# An antibody Fv against a CobW C-terminal domain-containing protein

A lone tryptophan, set on a strand among other nonpolar side chains, marked one side of the binding site. It belonged to the target, a CobW C-terminal domain-containing protein from Cyanobacteriota, which also offered a proline-rich loop and a helical face. All effects on binding were estimated from computed structures, and none was tested by experiment.

Target sequence: MTGEYNTLLPTQQNEKAQIWIIGTREQVVHLINECYVKRLASDRAKFTPIVPAPFATGKVMTVLMR

Starting Fv: VH: QVQLVQSGAEVKKPGSSVKVSCKASGGSSITLVISWVRQAPGQGLEWMGWILPALGIANYAQKFQGRVIITADESSNTAYMELNSLKSEDTAVYYCAKIVQDFDPDDPNDLALFLDIWGQGTMVTVSS VL: DIVLTQTPLSLPVSLGDQASISCRSSQSLLDSNGYTYLHWYLQKPGQSPKLLIYKVSNRASGVPDRFSGSGSGTDFTLKISRVEAEDLGVYFCSQIDETTITTFGAGTKLELK

This is the structural model for those sequences.
Amino acid sequence: MTGEYNTLLPTQQNEKAQIWIIGTREQVVHLINECYVKRLASDRAKFTPIVPAPFATGKVMTVLMR
Amino acid sequence: QVQLVQSGAEVKKPGSSVKVSCKASGGSSITLVISWVRQAPGQGLEWMGWILPALGIANYAQKFQGRVIITADESSNTAYMELNSLKSEDTAVYYCAKIVQDFDPDDPNDLALFLDIWGQGTMVTVSS
Amino acid sequence: DIVLTQTPLSLPVSLGDQASISCRSSQSLLDSNGYTYLHWYLQKPGQSPKLLIYKVSNRASGVPDRFSGSGSGTDFTLKISRVEAEDLGVYFCSQIDETTITTFGAGTKLELK
Repeated sequence: MTGEYNTLLPTQQNEKAQIWIIGTREQVVHLINECYVKRLASDRAKFTPIVPAPFATGKVMTVLMR
Repeated sequence: QVQLVQSGAEVKKPGSSVKVSCKASGGSSITLVISWVRQAPGQGLEWMGWILPALGIANYAQKFQGRVIITADESSNTAYMELNSLKSEDTAVYYCAKIVQDFDPDDPNDLALFLDIWGQGTMVTVSS
Repeated sequence: DIVLTQTPLSLPVSLGDQASISCRSSQSLLDSNGYTYLHWYLQKPGQSPKLLIYKVSNRASGVPDRFSGSGSGTDFTLKISRVEAEDLGVYFCSQIDETTITTFGAGTKLELK
């Protein structure tokens, strides 16, 4: 059973804006901290764990849901 | 606190498939990343892959690539692991577990990943 | 791939003993930023594994201070200063690095003599 990349989007019934940060680990960490300092996130734990981005070889990703 | 509850034990014949569920409850599941790990009787732990259920993004251990499919249903907060072309050596307890990222407030570059909360396990027995 | 080798595989003890469990990595776990993400889990009989120690030496929430972790590079140790009955089970070392590839040691069974 294979999924299409369309299954990567959130469900329509739970629509929150998503902030995706994709890049090198250093870039992702920097932007998480900048979002925290600039109060886009009240807590850095609001971001998903940093994981490899399977669709972007060699990069990592995190997501904040608003 | 998040709790992970798995589907019940299964007995399968070689060549068939199994689909194990892992339902998250007891908190916000938006930031969950769920890892799947199996343990053959009397043996150690073997990582199979993970999924970010809110987005349906999955990644697989190389050994299982092509045989395992990890999916999620965000509306029910449930992750699934399907293992195809079962063999007797696939007899194991299958666990789901939550990946946690520990964020050090004094060193933002020190980001540990570990498996904090585990499901109760699902025994899958493959026999003729 | 990283291989984690635990010794001993079986560790018979009496209650109140000190116990020491070794985990050796096939390659250094010191990452390019100077961090080491070696963890320990306890699996009690009939239960799922539970996190005990993370980042070599940090106790997880609710873990008594009789448990301590140490080590660097390729050699890591879990110590239990005074073994209690609730400590019996199988101990696994594990690593998850920034690539999220997860490996486990084969386990050390802590059991009564």

Numbering ran sequentially along each chain; antibody residues carry VH or VL. At the outset, VH L55 rested on target W20 and V63, VH Q101 reached the loop at target P49 and I50, and VH F103 and VH L111 lay against the helices.

## CDR-H2 and the proline-rich loop

The first mutant, VH A58->F with VH Q101->V, was a far poorer predicted binder than the start. VH A58 had made no lasting contact, whereas VH Q101 had hydrogen-bonded to the backbone of target I50, something a valine side chain cannot do. The mutant could not be placed reliably, and neither edit could be blamed alone.

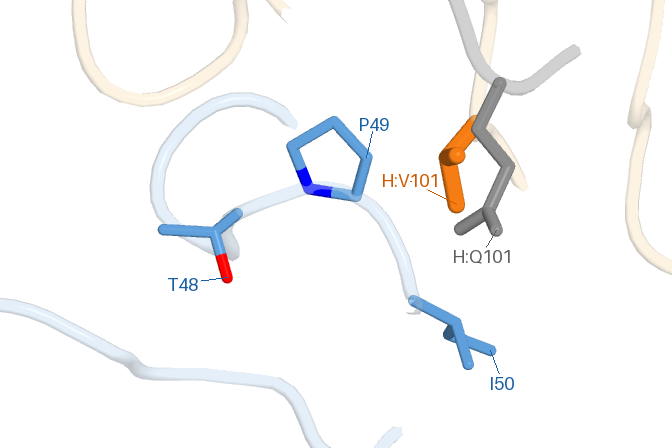
VH Q101->V, with the old side chain in gray, the new one in orange, and target T48, P49 and I50 in blue. The close-ups each come from a single predicted structure, whose polar contacts are dashed; the discussion ignores those that don't recur across predictions.

VH A54->I with VH A58->T was predicted to improve binding, and both edits were carried forward. VH A54 had grazed target L9 and M65, but neither new side chain held a consistent contact, so the interface left the gain unexplained.

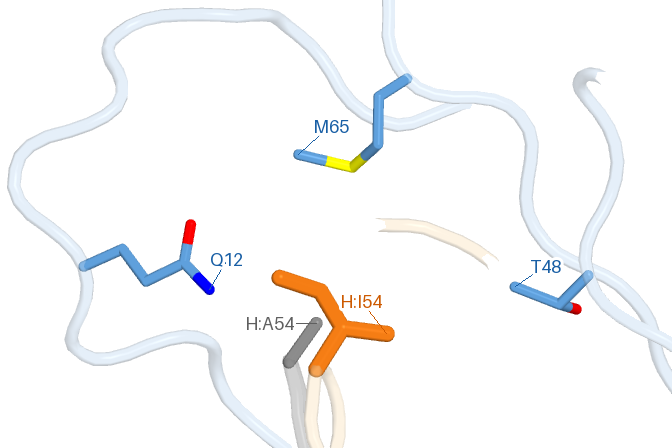
VH A54->I, shown with target Q12, T48 and M65.

With VH Q101->Y alone, predicted binding was far weaker than for the best design so far. The glutamine had lain against target P49 and hydrogen-bonded to the backbone of target T48 and I50. Tyrosine gave no dependable pose, perhaps because its ring fitted poorly where a slim amide had sat.

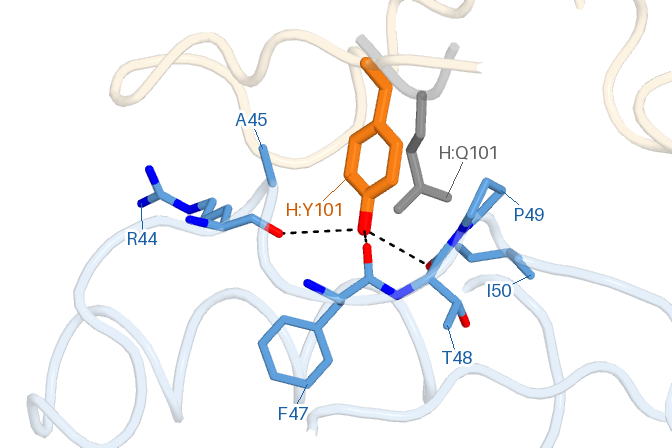
VH Q101->Y beside target R44 and the stretch from F47 to I50.

VH Q101->N with VH P108->A came out behind in the prediction. The shorter amide kept the bond to target I50 but not to T48. Alanine gave up the proline's backbone hydrogen bond to target N33 and met target E26 and V29 as the pose shifted. Either edit could have been responsible.

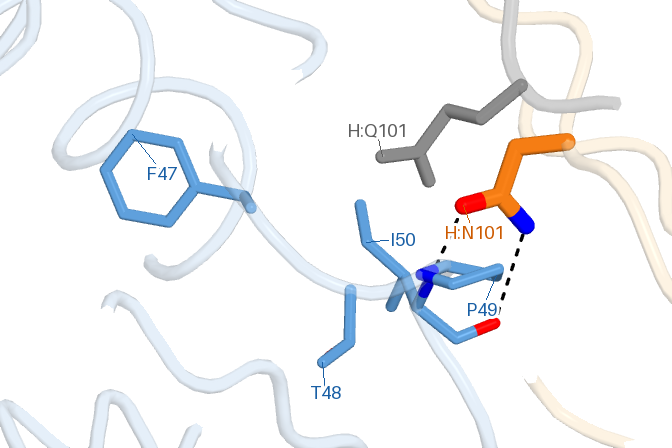
VH Q101->N against target F47, T48, P49 and I50.

## The helical face and the loop's edge

Next, VH V33->Y with VH L111->D was predicted to impair binding severely. VH V33 had touched target P49, while VH L111 had covered target V29 and bonded through its backbone to target R25. No reliable pose emerged; crowding at the loop and a charge on a nonpolar patch were both plausible causes.

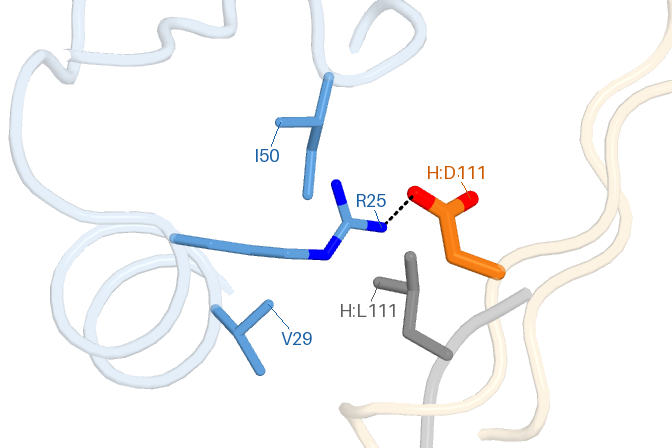
VH L111->D with target R25, V29 and I50.

Predicted binding was also greatly reduced by VH Q101->F with VL N33->D. The aspartate formed a salt bridge with target R25, where asparagine had only brushed target E26. Phenylalanine still met target P49 but lost the hydrogen bonds to the loop, and VH L111 lost its bond to target R25. The new charge pair apparently could not compensate.

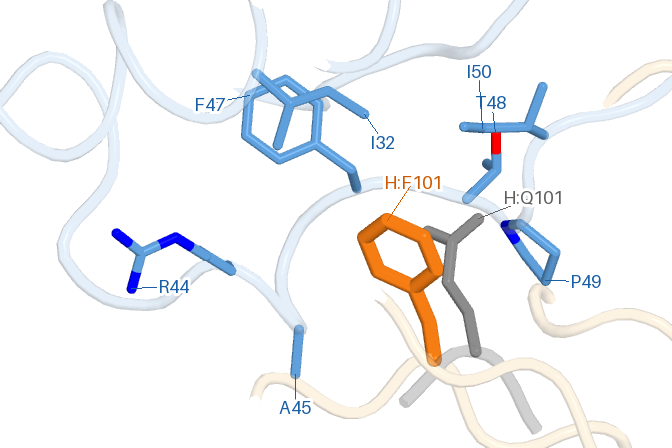
VH Q101->F among target I32, R44, T48, P49 and I50.

VH I57->R with VH F103->W made a poorer predicted binder. Arginine stayed on target P54 and added a hydrogen bond to the backbone of target P52, while tryptophan kept the contacts with target I32 and R44. However, the bonds from VH Q101 to target T48 and from VH L111 to target R25 disappeared, suggesting that the added bulk disturbed the fit elsewhere.

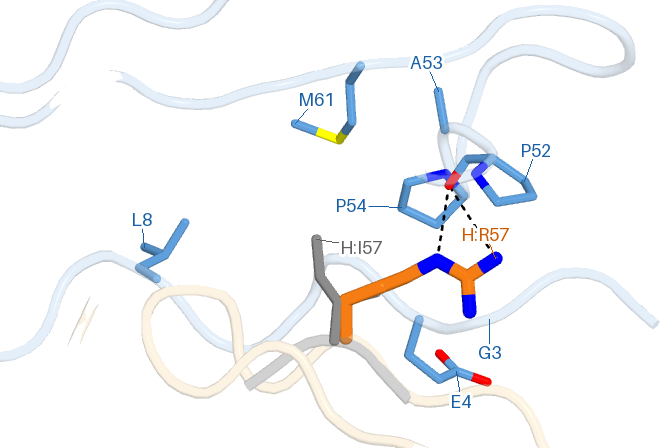
VH I57->R near target P52, A53, P54 and M61.

## CDR-L3 and CDR-H3

VL T100->L came out ahead in the prediction and joined the best design so far. Threonine had spanned target V51 and P52. Leucine settled on V51, plausibly a better nonpolar match, while VL T99 took over target P52. VL E98 gained a salt bridge with target R25, although VH L111 lost its bond to that arginine.

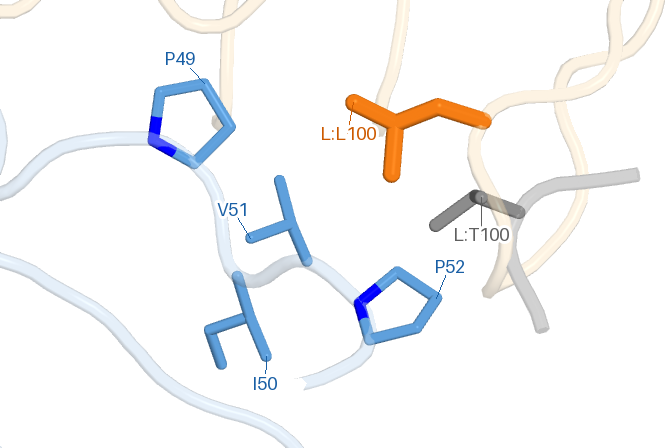
VL T100->L beside target P49, I50, V51 and P52.

On this background, VH Q101->Y again left predicted binding far weaker. This time tyrosine kept the glutamine's contacts, including the hydrogen bond to target I50, and added one to target R25. But the pose moved, separating VH T31 from target T48, VH L111 from target V29 and VL L100 from target V51. The ring seemed to fit only at the expense of the surrounding interface.

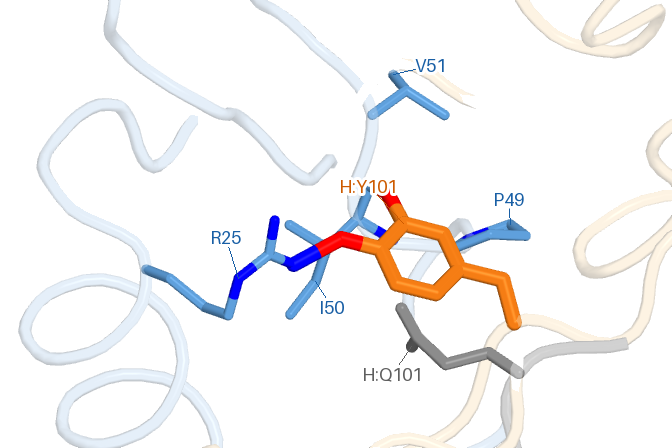
VH Q101->Y with target R25, P49, I50 and V51, the old binder laid onto the new pose.

VH P108->L was predicted to impair binding. Leucine still touched target N33, but the backbone hydrogen bond to it vanished, and a shift in pose pulled VH L111 off target V29 and VL L100 off target V51. Proline's rigidity may have held CDR-H3 in shape, which would also fit the earlier alanine result.

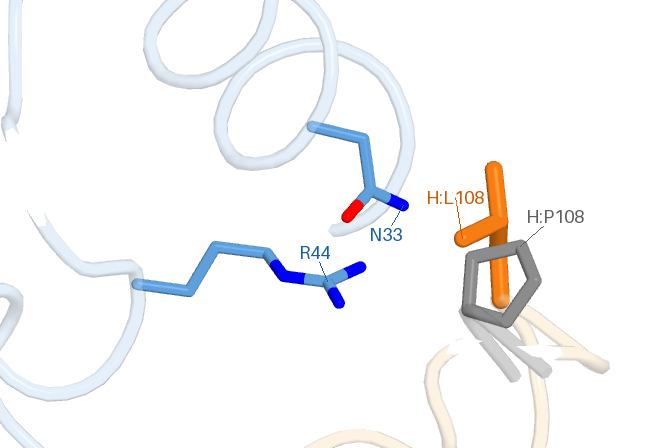
VH P108->L with target N33 and R44.

For VH F103->Y with VL L100->P, predicted binding was essentially unchanged, and neither edit was kept. Tyrosine retained target I32 and R44 and reached A45, while the VH D104 backbone bonded to target R44. Proline only skimmed the loop around target V51, and VL T99 left target P52. Gains and losses may have cancelled.

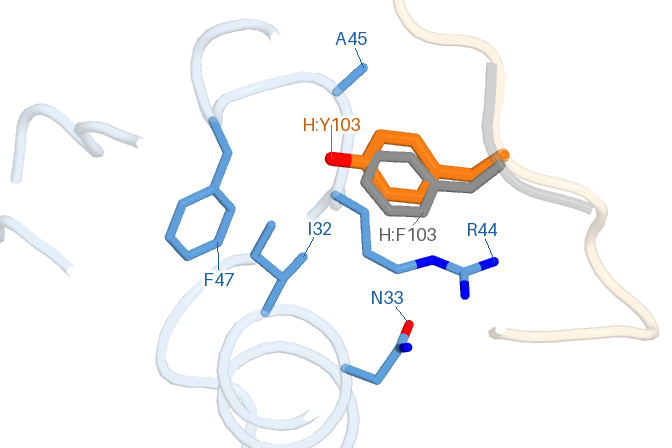
VH F103->Y among target I32, N33, R44, A45 and F47.

VH L52->G with VL L100->D fell far behind in the prediction. These leucines had covered target T48 and V51, respectively, and without them no trustworthy pose was found. Removing one side chain and charging the other probably stripped the loop of nonpolar partners.

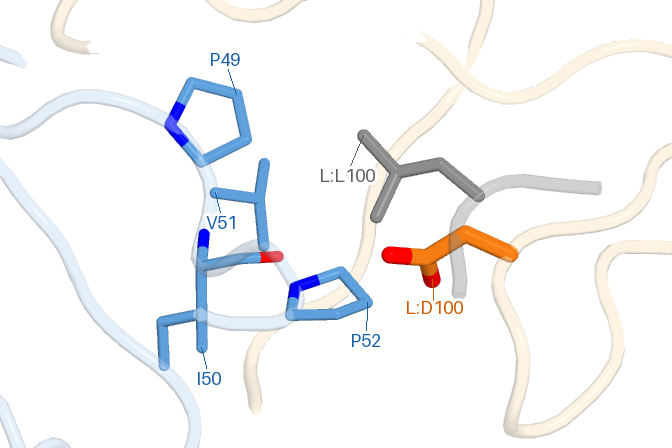
VL L100->D with target P49 through P52, the mutant laid onto the earlier design's pose.

## Across the VH loops

VH I30->P left predicted binding about the same and was not carried forward. Proline rested on target M65 as isoleucine had, suggesting some tolerance of shape there.

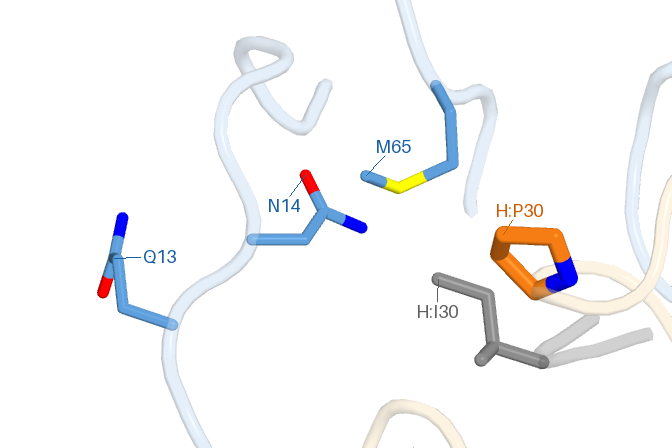
VH I30->P near target Q13, N14 and M65.

With VH S29->I and VH P105->E, predicted binding was stronger, and both edits were kept. VH position 29 made no persistent contact before or after, and glutamate, like proline, only grazed target R44. Elsewhere, VH L52 gained target V51 and the VH D104 backbone bonded to target R44. Charge attraction or a change in loop shape might have helped, but the edits were never separated.

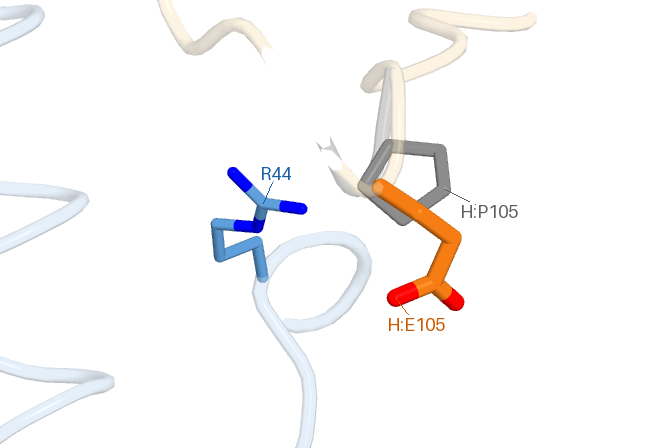
VH P105->E beside target R44.

VH L52->N with VH N109->A gave a much poorer predicted binder. Leucine had covered target T48 and V51, which the new asparagine scarcely reached, and VH T31 lost target T48 and M65. VH position 109 stayed marginal to target V29. Losing the leucine therefore looked the likelier cause, though it was not tested alone.

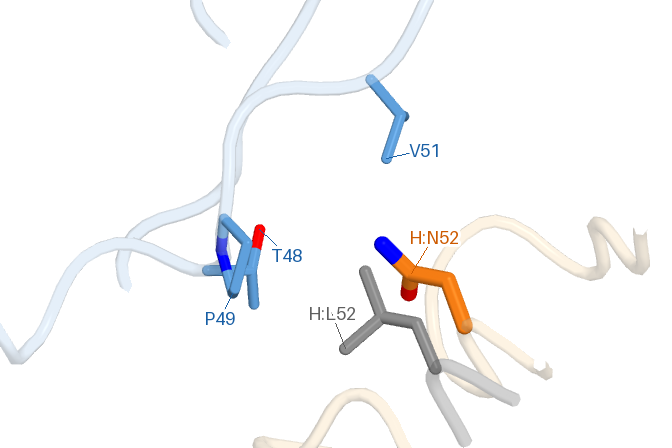
VH L52->N with target T48, P49 and V51.

## The whole interface

The best design overall carried VH S29->I, VH A54->I, VH A58->T, VH P105->E and VL T100->L. It was a far better predicted binder than the start, with a confidently modelled interface.

Final Fv: VH: QVQLVQSGAEVKKPGSSVKVSCKASGGSIITLVISWVRQAPGQGLEWMGWILPILGITNYAQKFQGRVIITADESSNTAYMELNSLKSEDTAVYYCAKIVQDFDEDDPNDLALFLDIWGQGTMVTVSS VL: DIVLTQTPLSLPVSLGDQASISCRSSQSLLDSNGYTYLHWYLQKPGQSPKLLIYKVSNRASGVPDRFSGSGSGTDFTLKISRVEAEDLGVYFCSQIDETLITTFGAGTKLELK

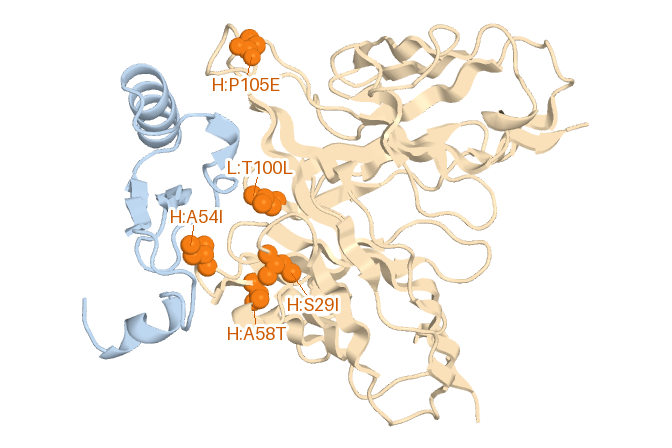
The final complex, with the target in pale blue, the binder in pale orange, and side chains that differ from the start as orange spheres.

So what did this target want? The predictions favored glutamine at VH 101, hydrogen-bonding to the backbone of target I50 and, in some models, T48. Around it they favored nonpolar cover for the loop, from VH V33, W50, L52 and I57 and from VL L100.

On the strands, the final model placed VH L55 on target W20, M61 and V63, and VH I54 now met target Q18, V63 and M65. On the helices, it had the aromatic VH F103 against target I32 and R44, the rigid VH P108 at target N33, the nonpolar VH L111 on target V29 and the acidic VL E98 at target R25.

The predictions argued against aromatic rings at VH 101 and against replacing VH P108. Less certainly, since those edits came in pairs, they disfavored shorter side chains at VH 101, glycine or asparagine at VH 52, and aspartate at VH 111 or VL 100. An extra hydrogen bond or salt bridge did not improve predicted binding when the hold on the proline-rich loop loosened along with it.